Researcher: The target is a thiamine-binding protein domain-containing protein from Candidatus Argoarchaeum ethanivorans, possibly just one domain of it. The binder is a nanobody.

Target sequence: MCVTLNVTAELQIVVLGTDDTSMSDFVAIAAATLEKLNINYQITPMGTAVEGSLDDILESVKAIHEAIVSTGAKRIVTHLTIDDRRDRPKGLDGKVASVKSKSH

Starting nanobody: EVQLVESGGGTVQPGGSLRLSCEVSGTDIRIFAKGWDRQAPGKQRELVATIFMGSYPIYADSVKGRFAISRDKDKNTVYLEMNNLKPEDTAVYYCDVFYRRKGSSTPAISWGQGTQVTVSS

Structure prediction before any mutation:
């Protein structure tokens, strides 16, 4: 049985060698890709916060690159910072996190 | 406002083919992606196929090799060629468009009303 754990990540994509109108298009393409792949995301002025399984996040970044390259872009710099937290503490810290989620 | 006019749905036998089309219209919009989602009864809406402004297509794994998405020269119409249809392809198919209005920084999505595709003997 495979247990899928969600990660959170910050995604920043910069396309080089294009004009300014092309950058707003690339941001929209990234958003469209995340939307179509059903990735939980929130666009911010400096990047995009995403949540999903590690596999889904990595596949979405790959799809974004392919979609951008198809427009004729020849250079993309991507920053992806992943918080892949698997160290579930079994002591007091783990119990505090559990209590906070239950008080919802 | 953006308008989507779908056509081509219907009932076919397994192994049959259908061609869906969707005419997208609107003033002062820039389209980034257009395509098709589907929703079967009791299931979540899922991607079928999307074509991005650079003509890059993506497909759901379940339809890859059987369905082909395309657009016309003027980019106003998107087509979905569906071949070798199976009972599991039965769903309402929604044309969709991801776009931005001129002067807006916020992208938006619009869907059509949906067209029923039924694959059964």
């Amino acid at each position: 049985m495979c247990v899928t754990l969600n990660v959170t990540a910050e995604l920043q994509i910069v396309v080089l060698g294009t004009d300014d109108t092309s950058m707003s298009d690339f941001v929209a393409i990234a958003a469209a890709t995340l939307e179509k792949l059903n990735i939980n995301y929130q666009i911010t002025p400096m990047g995009t916060a995403v949540e999903g399984s590690l596999d889904d996040i990595l596949e979405s970044v790959k799809a974004i690159h392919e979609a951008i390259v198809s427009t004729g872009a020849k250079r993309i710099v991507t920053h992806l910072t992943i918080d892949d937290r698997r160290d579930r503490p079994k002591g007091l810290d783990g119990k505090v996190a559990s209590v906070k989620s239950k008080s919802h | 406002e953006v308008q989507l006019v779908e056509s081509g749905g219907g009932t076919v036998q397994p192994g049959g083919s259908l061609r869906l089309s969707c005419e997208v219209s609107g003033t002062d919009i820039r389209i980034f992606a257009k395509g098709w989602d589907r929703q079967a009864p009791g299931k979540q809406r899922e991607l079928v196929a999307t074509i991005f402004m650079g003509s890059y297509p993506i497909y759901a794994d379940s339809v890859k090799g059987r369905f082909a998405i395309s657009r016309d020269k003027d980019k106003n119409t998107v087509y979905l060629e569906m071949n070798n249809l199976k009972p599991e392809d039965t769903a309402v198919y929604y044309c969709d468009v991801f776009y931005r209005r001129k002067g807006s920084s916020t992208p938006a999505i619009s869907w059509g009303q949906g067209t029923q595709v039924t694959v059964s003997s």

Where does the nanobody sit?

Modeller: On a helical face, where the target's Ala28, Ile29, Ala32 and Ala67 offer nonpolar surface among the charged Asp25, Glu35, Lys36 and Glu66. Numbering is sequential along each chain, not an antibody scheme. All structures and effects on binding here are computed, and none has been measured.

Researcher: The first mutant has F52T and Y56H, in CDR2. The binder's Phe52 rests on the target's Ile29, Ala32, Thr33 and Ala67, and Tyr56 on Glu66 and Ala67. What happens?

Modeller: Predicted binding is greatly reduced from the start, and the nanobody cannot be placed reliably. Smaller, more polar side chains may cover this surface poorly, though the two effects cannot be separated.

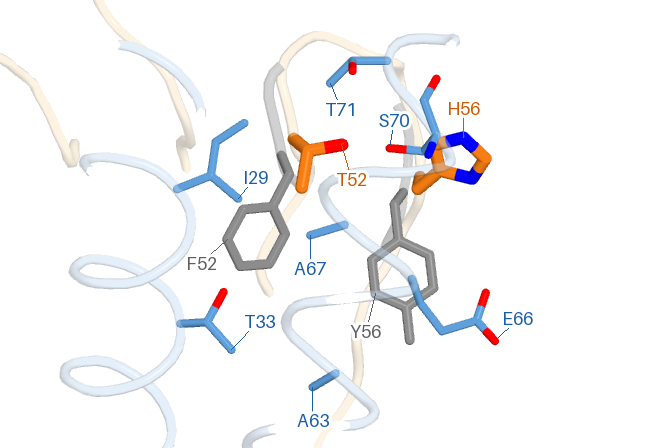
F52T and Y56H are laid onto the earlier pose, with old side chains gray, new ones orange, and target residues including Ile29, Thr33, Glu66 and Ala67 blue. Dashes in these pictures mark polar contacts in a single prediction; the discussion ignores those that don't recur across predictions.

Researcher: What about R30N with F52Y? The binder's Arg30, in CDR1, forms a salt bridge with target Asp25, and Phe52 covers the patch around target Ala32.

Modeller: The pair is computed to be strongly unfavorable, with no dependable pose. Removing a charge or adding a hydroxyl at a largely nonpolar patch could each be responsible.

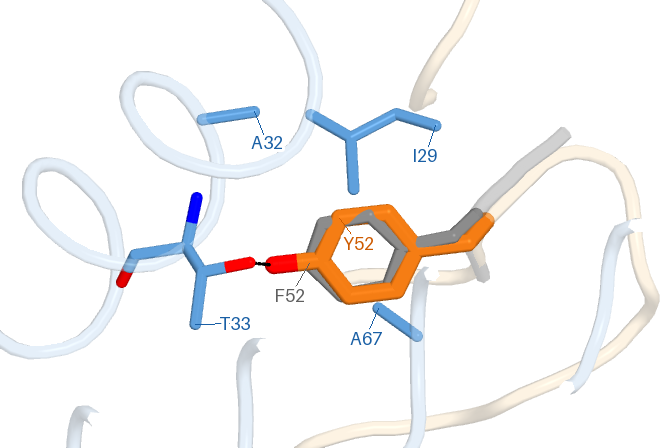
F52Y is shown with target Ile29, Ala32, Thr33 and Ala67.

Researcher: And Y56D with F98K? Tyr56 meets target Glu66 and Ala67, while Phe98, in CDR3, lies against target Ala31, Ala32 and Glu35.

Modeller: Predicted binding is sharply reduced, and the placement is uncertain. Two rings give way to charges, which probably costs packing, and the aspartate may also repel target Glu66.

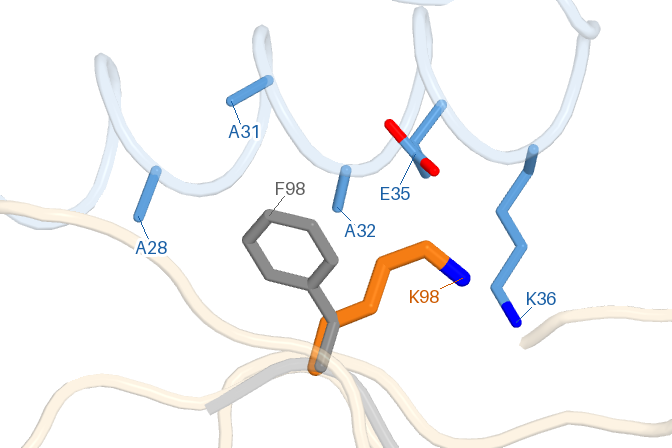
F98K is overlaid on the earlier pose beside target Ala31, Ala32, Glu35 and Lys36.

Researcher: Next come A33F and I58L. Ala33, in CDR1, only grazes target Ala32, and Ile58, in CDR2, leans on target Leu37.

Modeller: Together they are computed to be highly unfavorable. No trustworthy pose emerges, so contacts cannot tell us whether the added ring, the altered branching or their combination is the cause.

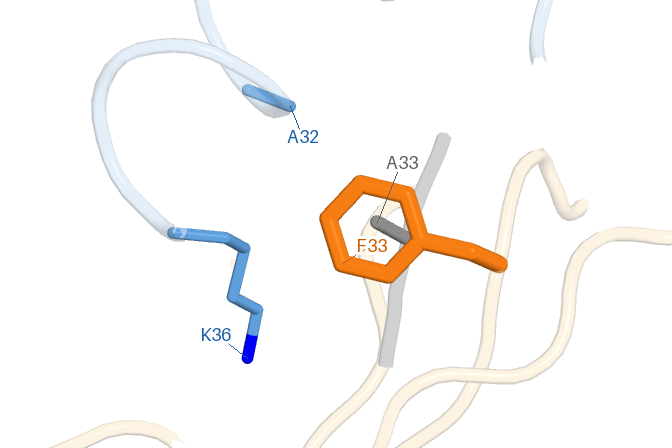
A33F appears beside target Ala32 and Lys36.

Researcher: What does F98W do alone, replacing the ring that lies on target Ala31, Ala32 and Glu35?

Modeller: It greatly reduces predicted binding and leaves the pose unresolved. Tryptophan is still aromatic, so the likely problem is fitting its larger ring against the helix.

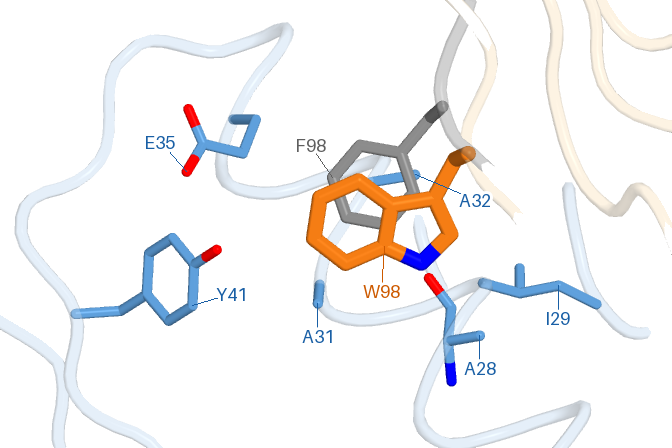
F98W is drawn with nearby target residues, including Ala31, Ala32, Glu35 and Tyr41.

Researcher: And F52Y by itself, where phenylalanine touches target Ile29, Ala32, Thr33 and Ala67?

Modeller: That single hydroxyl is computed to be very unfavorable, again without a reliable placement. It may crowd the patch or be buried without a hydrogen-bond partner.

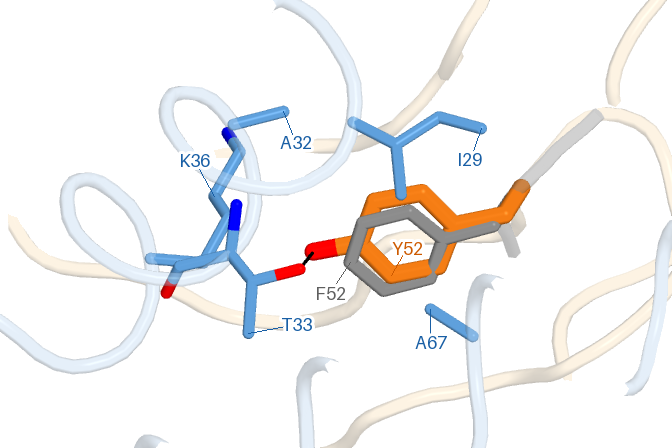
F52Y is shown among target Ile29, Ala32, Thr33, Lys36 and Ala67.

Researcher: R30K with Y56K puts lysines in place of the arginine paired with target Asp25 and the tyrosine on target Glu66 and Ala67. How does that fare?

Modeller: Predicted binding is much reduced, and the arrangement is unclear. A positive charge near each acid is apparently not enough. Lysine lacks both arginine's broad hydrogen-bonding head and tyrosine's flat face.

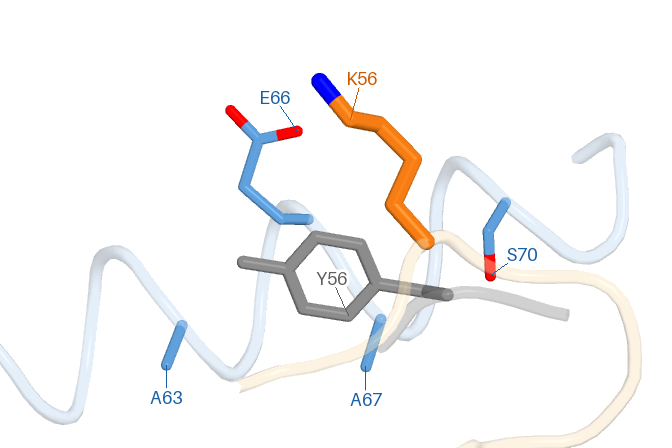
Y56K is laid onto the earlier pose near target Ala63, Glu66, Ala67 and Ser70.

Researcher: What about R30N alone, at the salt bridge to target Asp25?

Modeller: It is computed to be strongly unfavorable, with no settled pose. Asparagine is neutral and shorter, so it presumably replaces neither arginine's charge pairing nor its reach. The start remains the running best.

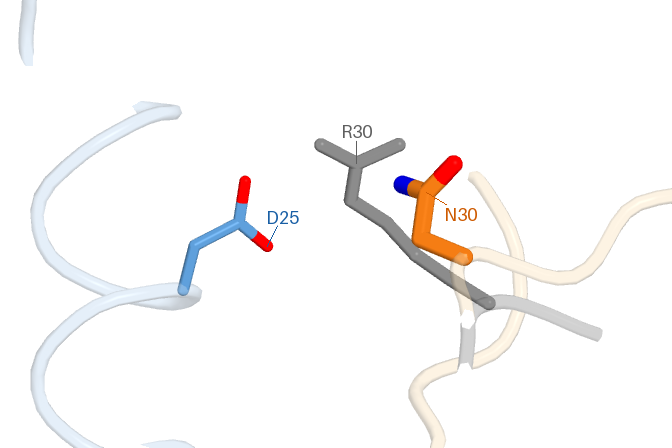
R30N is shown with target Asp25.

Researcher: Then there is I109R, in CDR3, where isoleucine just brushes target Glu35.

Modeller: Predicted binding is improved, and this becomes the running best. The contacts do not explain it, since the new arginine sits near the target's Lys36, a like charge. Attraction to neighboring Glu35 is possible, but this mutant shows no salt bridge there.

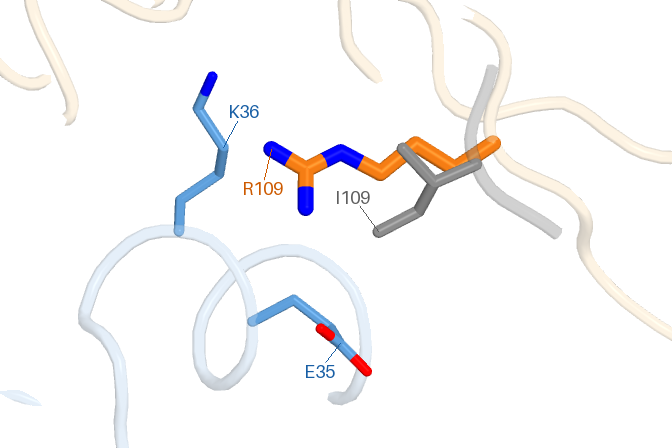
I109R appears beside target Glu35 and Lys36.

Researcher: With I109R carried forward, what about R30D and R100Y? The binder's Arg30 and Arg100 both form salt bridges with target Asp25, and Arg100, in CDR3, also hydrogen-bonds to target Ser24.

Modeller: Predicted binding is greatly reduced, and no pose can be trusted. Asp25 loses both positive partners and may be repelled by the new aspartate.

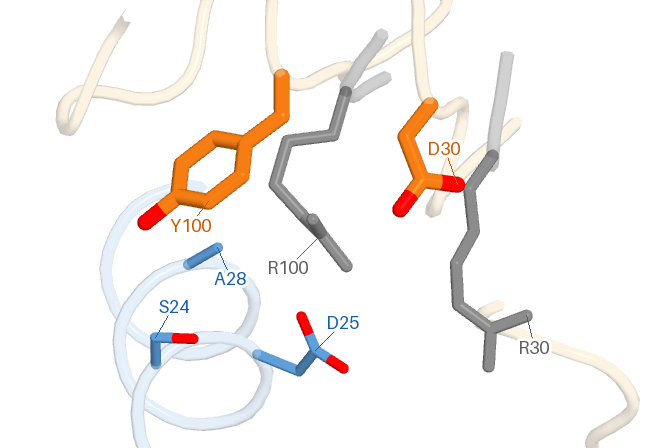
R100Y and R30D are drawn with target Ser24, Asp25 and Ala28.

Researcher: How about A33Y with M53I? The binder's Ala33 hardly reaches target Ala32, and Met53, in CDR2, lies on target Ile29 and Thr71.

Modeller: The pair is computed to be favorable, and both join the running best. Tyr33 lies against target Ala32 and Lys36, while Ile53 keeps the Ile29 contact and gives up Thr71. Elsewhere, the binder gains packing from Phe98 onto Ala31 and from Arg109 onto Glu35, plus a hydrogen bond from Arg100 to the backbone of Ser24. The tyrosine may fill spare room and help the loops settle, but neither change can be credited alone.

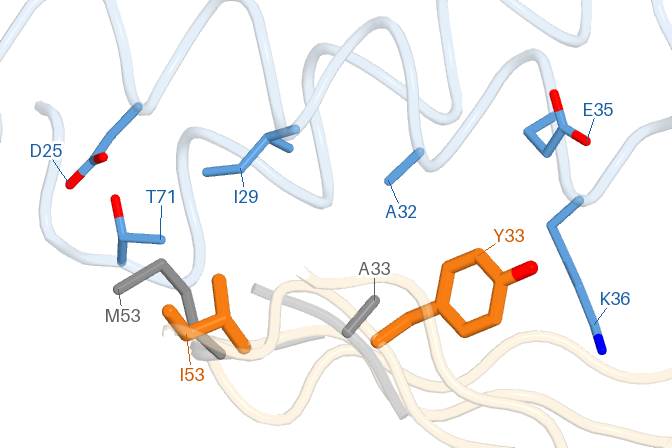
M53I and A33Y are shown with target residues including Ile29, Ala32, Lys36 and Thr71.

Researcher: What of R100K with R109Q? Arg100 holds the target's Ser24 backbone and Asp25. Arg109 now forms a salt bridge with target Glu35, while still close to Lys36.

Modeller: Predicted binding is severely reduced, with the placement in doubt. Glutamine cannot form a salt bridge, and lysine may not reproduce arginine's hydrogen bonding, so either could contribute.

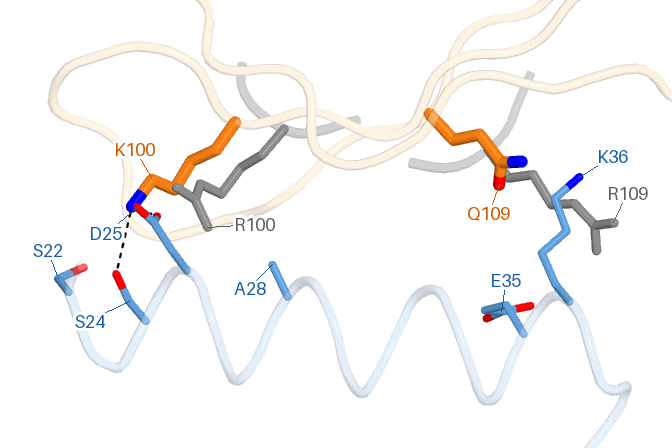
R100K and R109Q appear with target residues including Ser24, Asp25, Glu35 and Lys36.

Researcher: And S55G with I58L, both in CDR2? Ser55 skims target Ser70, and Ile58 rests on target Leu37.

Modeller: Predicted binding is improved, so the running best takes both. The contacts offer no explanation, as Gly55 still skims Ser70 and Leu58 still meets Leu37. Glycine might let the loop bend more comfortably. I58L was also in the unfavorable pair with A33F, so a pair's outcome need not hold for each member.

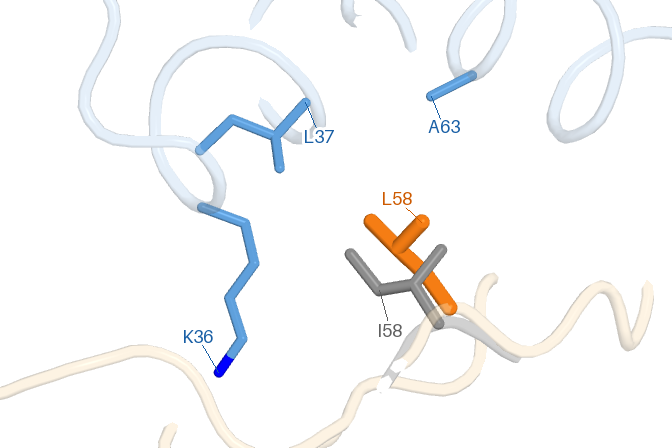
I58L is drawn with target Lys36, Leu37 and Ala63.

Researcher: Next are Y33F and R100S. The binder's Tyr33 covers target Ala32 and Lys36, and Arg100 engages target Ser24 and Asp25.

Modeller: This mutant is computed to be unfavorable. Phe33 keeps the same packing partners, but Ser100 makes no lasting contact, and the binder's Arg30 loses its packing against Asp25. That suggests the cost lies around Asp25, although the missing hydroxyl could matter too.

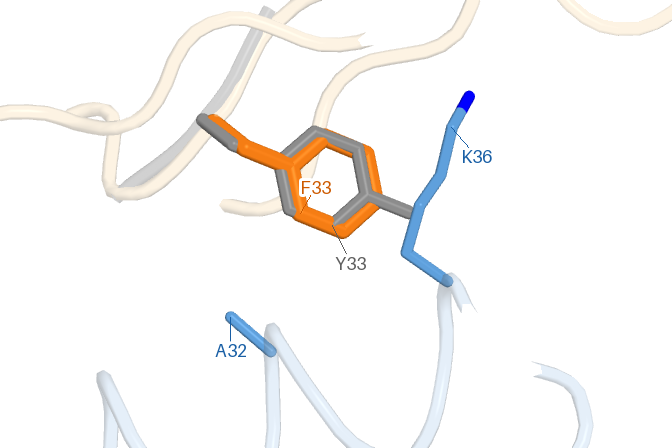
Y33F is shown beside target Ala32 and Lys36.

Researcher: What about F32K with R100L? Phe32, in CDR1, spans target Asp25, Ala28 and Ile29, and Arg100 again starts on Ser24 and Asp25.

Modeller: Here predicted binding is reduced. Lys32 forms a salt bridge with Asp25, and both it and Leu100 touch Ala28. However, target Ile29 loses packing from binder positions 32 and 53, and Asp25 loses it from Arg30. The new charge pair probably cannot repay those losses.

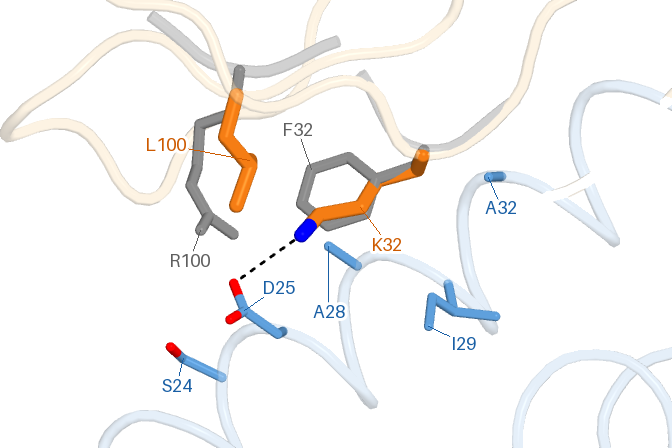
F32K and R100L are drawn with target Ser24, Asp25, Ala28, Ile29 and Ala32.

Researcher: And F32Y with R100L, starting from those same contacts around target Ser24, Asp25, Ala28 and Ile29?

Modeller: Predicted binding is essentially unchanged, and the running best stays. Tyr32 keeps the ring's packing and adds a hydrogen bond to Asp25, while Leu100 scarcely reaches Ala28. Since the previous mutant shares R100L, tyrosine is predicted to suit position 32 better than lysine. Its hydrogen bond may offset the lost arginine.

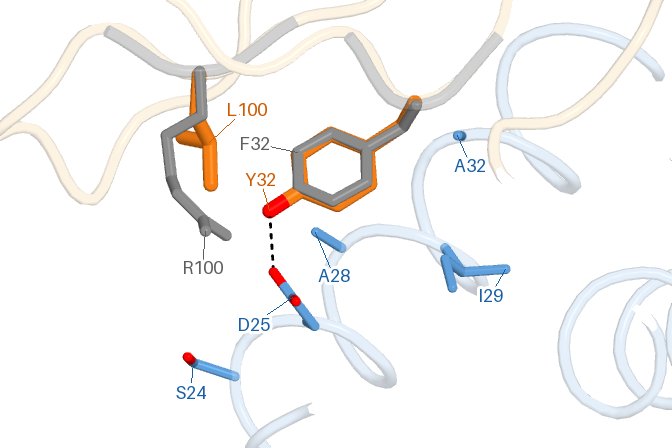
F32Y and R100L are drawn with target Ser24, Asp25, Ala28, Ile29 and Ala32.

Researcher: Which design is best overall?

Modeller: The one carrying A33Y, M53I, S55G, I58L and I109R. Its predicted binding is greatly improved over the start, and its interface is modelled with confidence.

Final nanobody: EVQLVESGGGTVQPGGSLRLSCEVSGTDIRIFYKGWDRQAPGKQRELVATIFIGGYPLYADSVKGRFAISRDKDKNTVYLEMNNLKPEDTAVYYCDVFYRRKGSSTPARSWGQGTQVTVSS

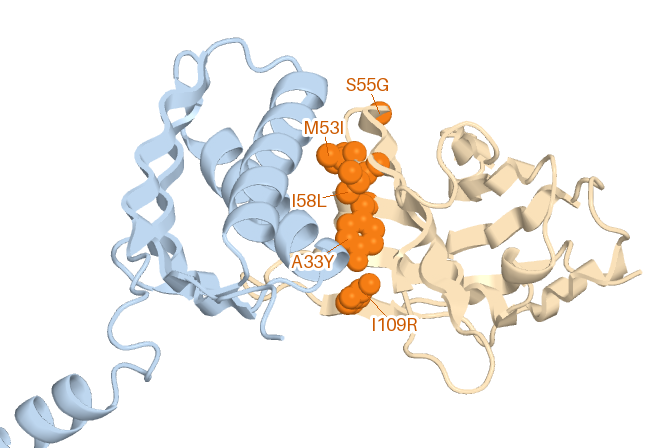
The whole final complex shows the target in pale blue and the binder in pale orange, with side chains that differ from the start as orange spheres.

Researcher: So what does this target want from a binder?

Modeller: The predictions favor rings on its alanine-rich helices: phenylalanine at binder positions 52 and 98, tyrosine at 33 and 56, and an aromatic at 32. Beside them, aliphatic side chains at 53 and 58 cover target Ile29 and Leu37.

They also favor partners for the target's charges. The binder's Arg30 and Arg100 pair with Asp25, and its Arg109 with Glu35. Target Lys36 is met by the binder's Asp37 and Asp96, with packing from Leu47 and Thr50 and a backbone hydrogen bond from Trp36, though no mutant probes those positions.

They disfavor tyrosine at 52, tryptophan at 98 and asparagine at 30, each on its own. Paired changes also argue against trading interface rings for charges, or giving up Arg100, whose loss is tolerated only alongside Tyr32, which supplies another partner for Asp25 while preserving the packing.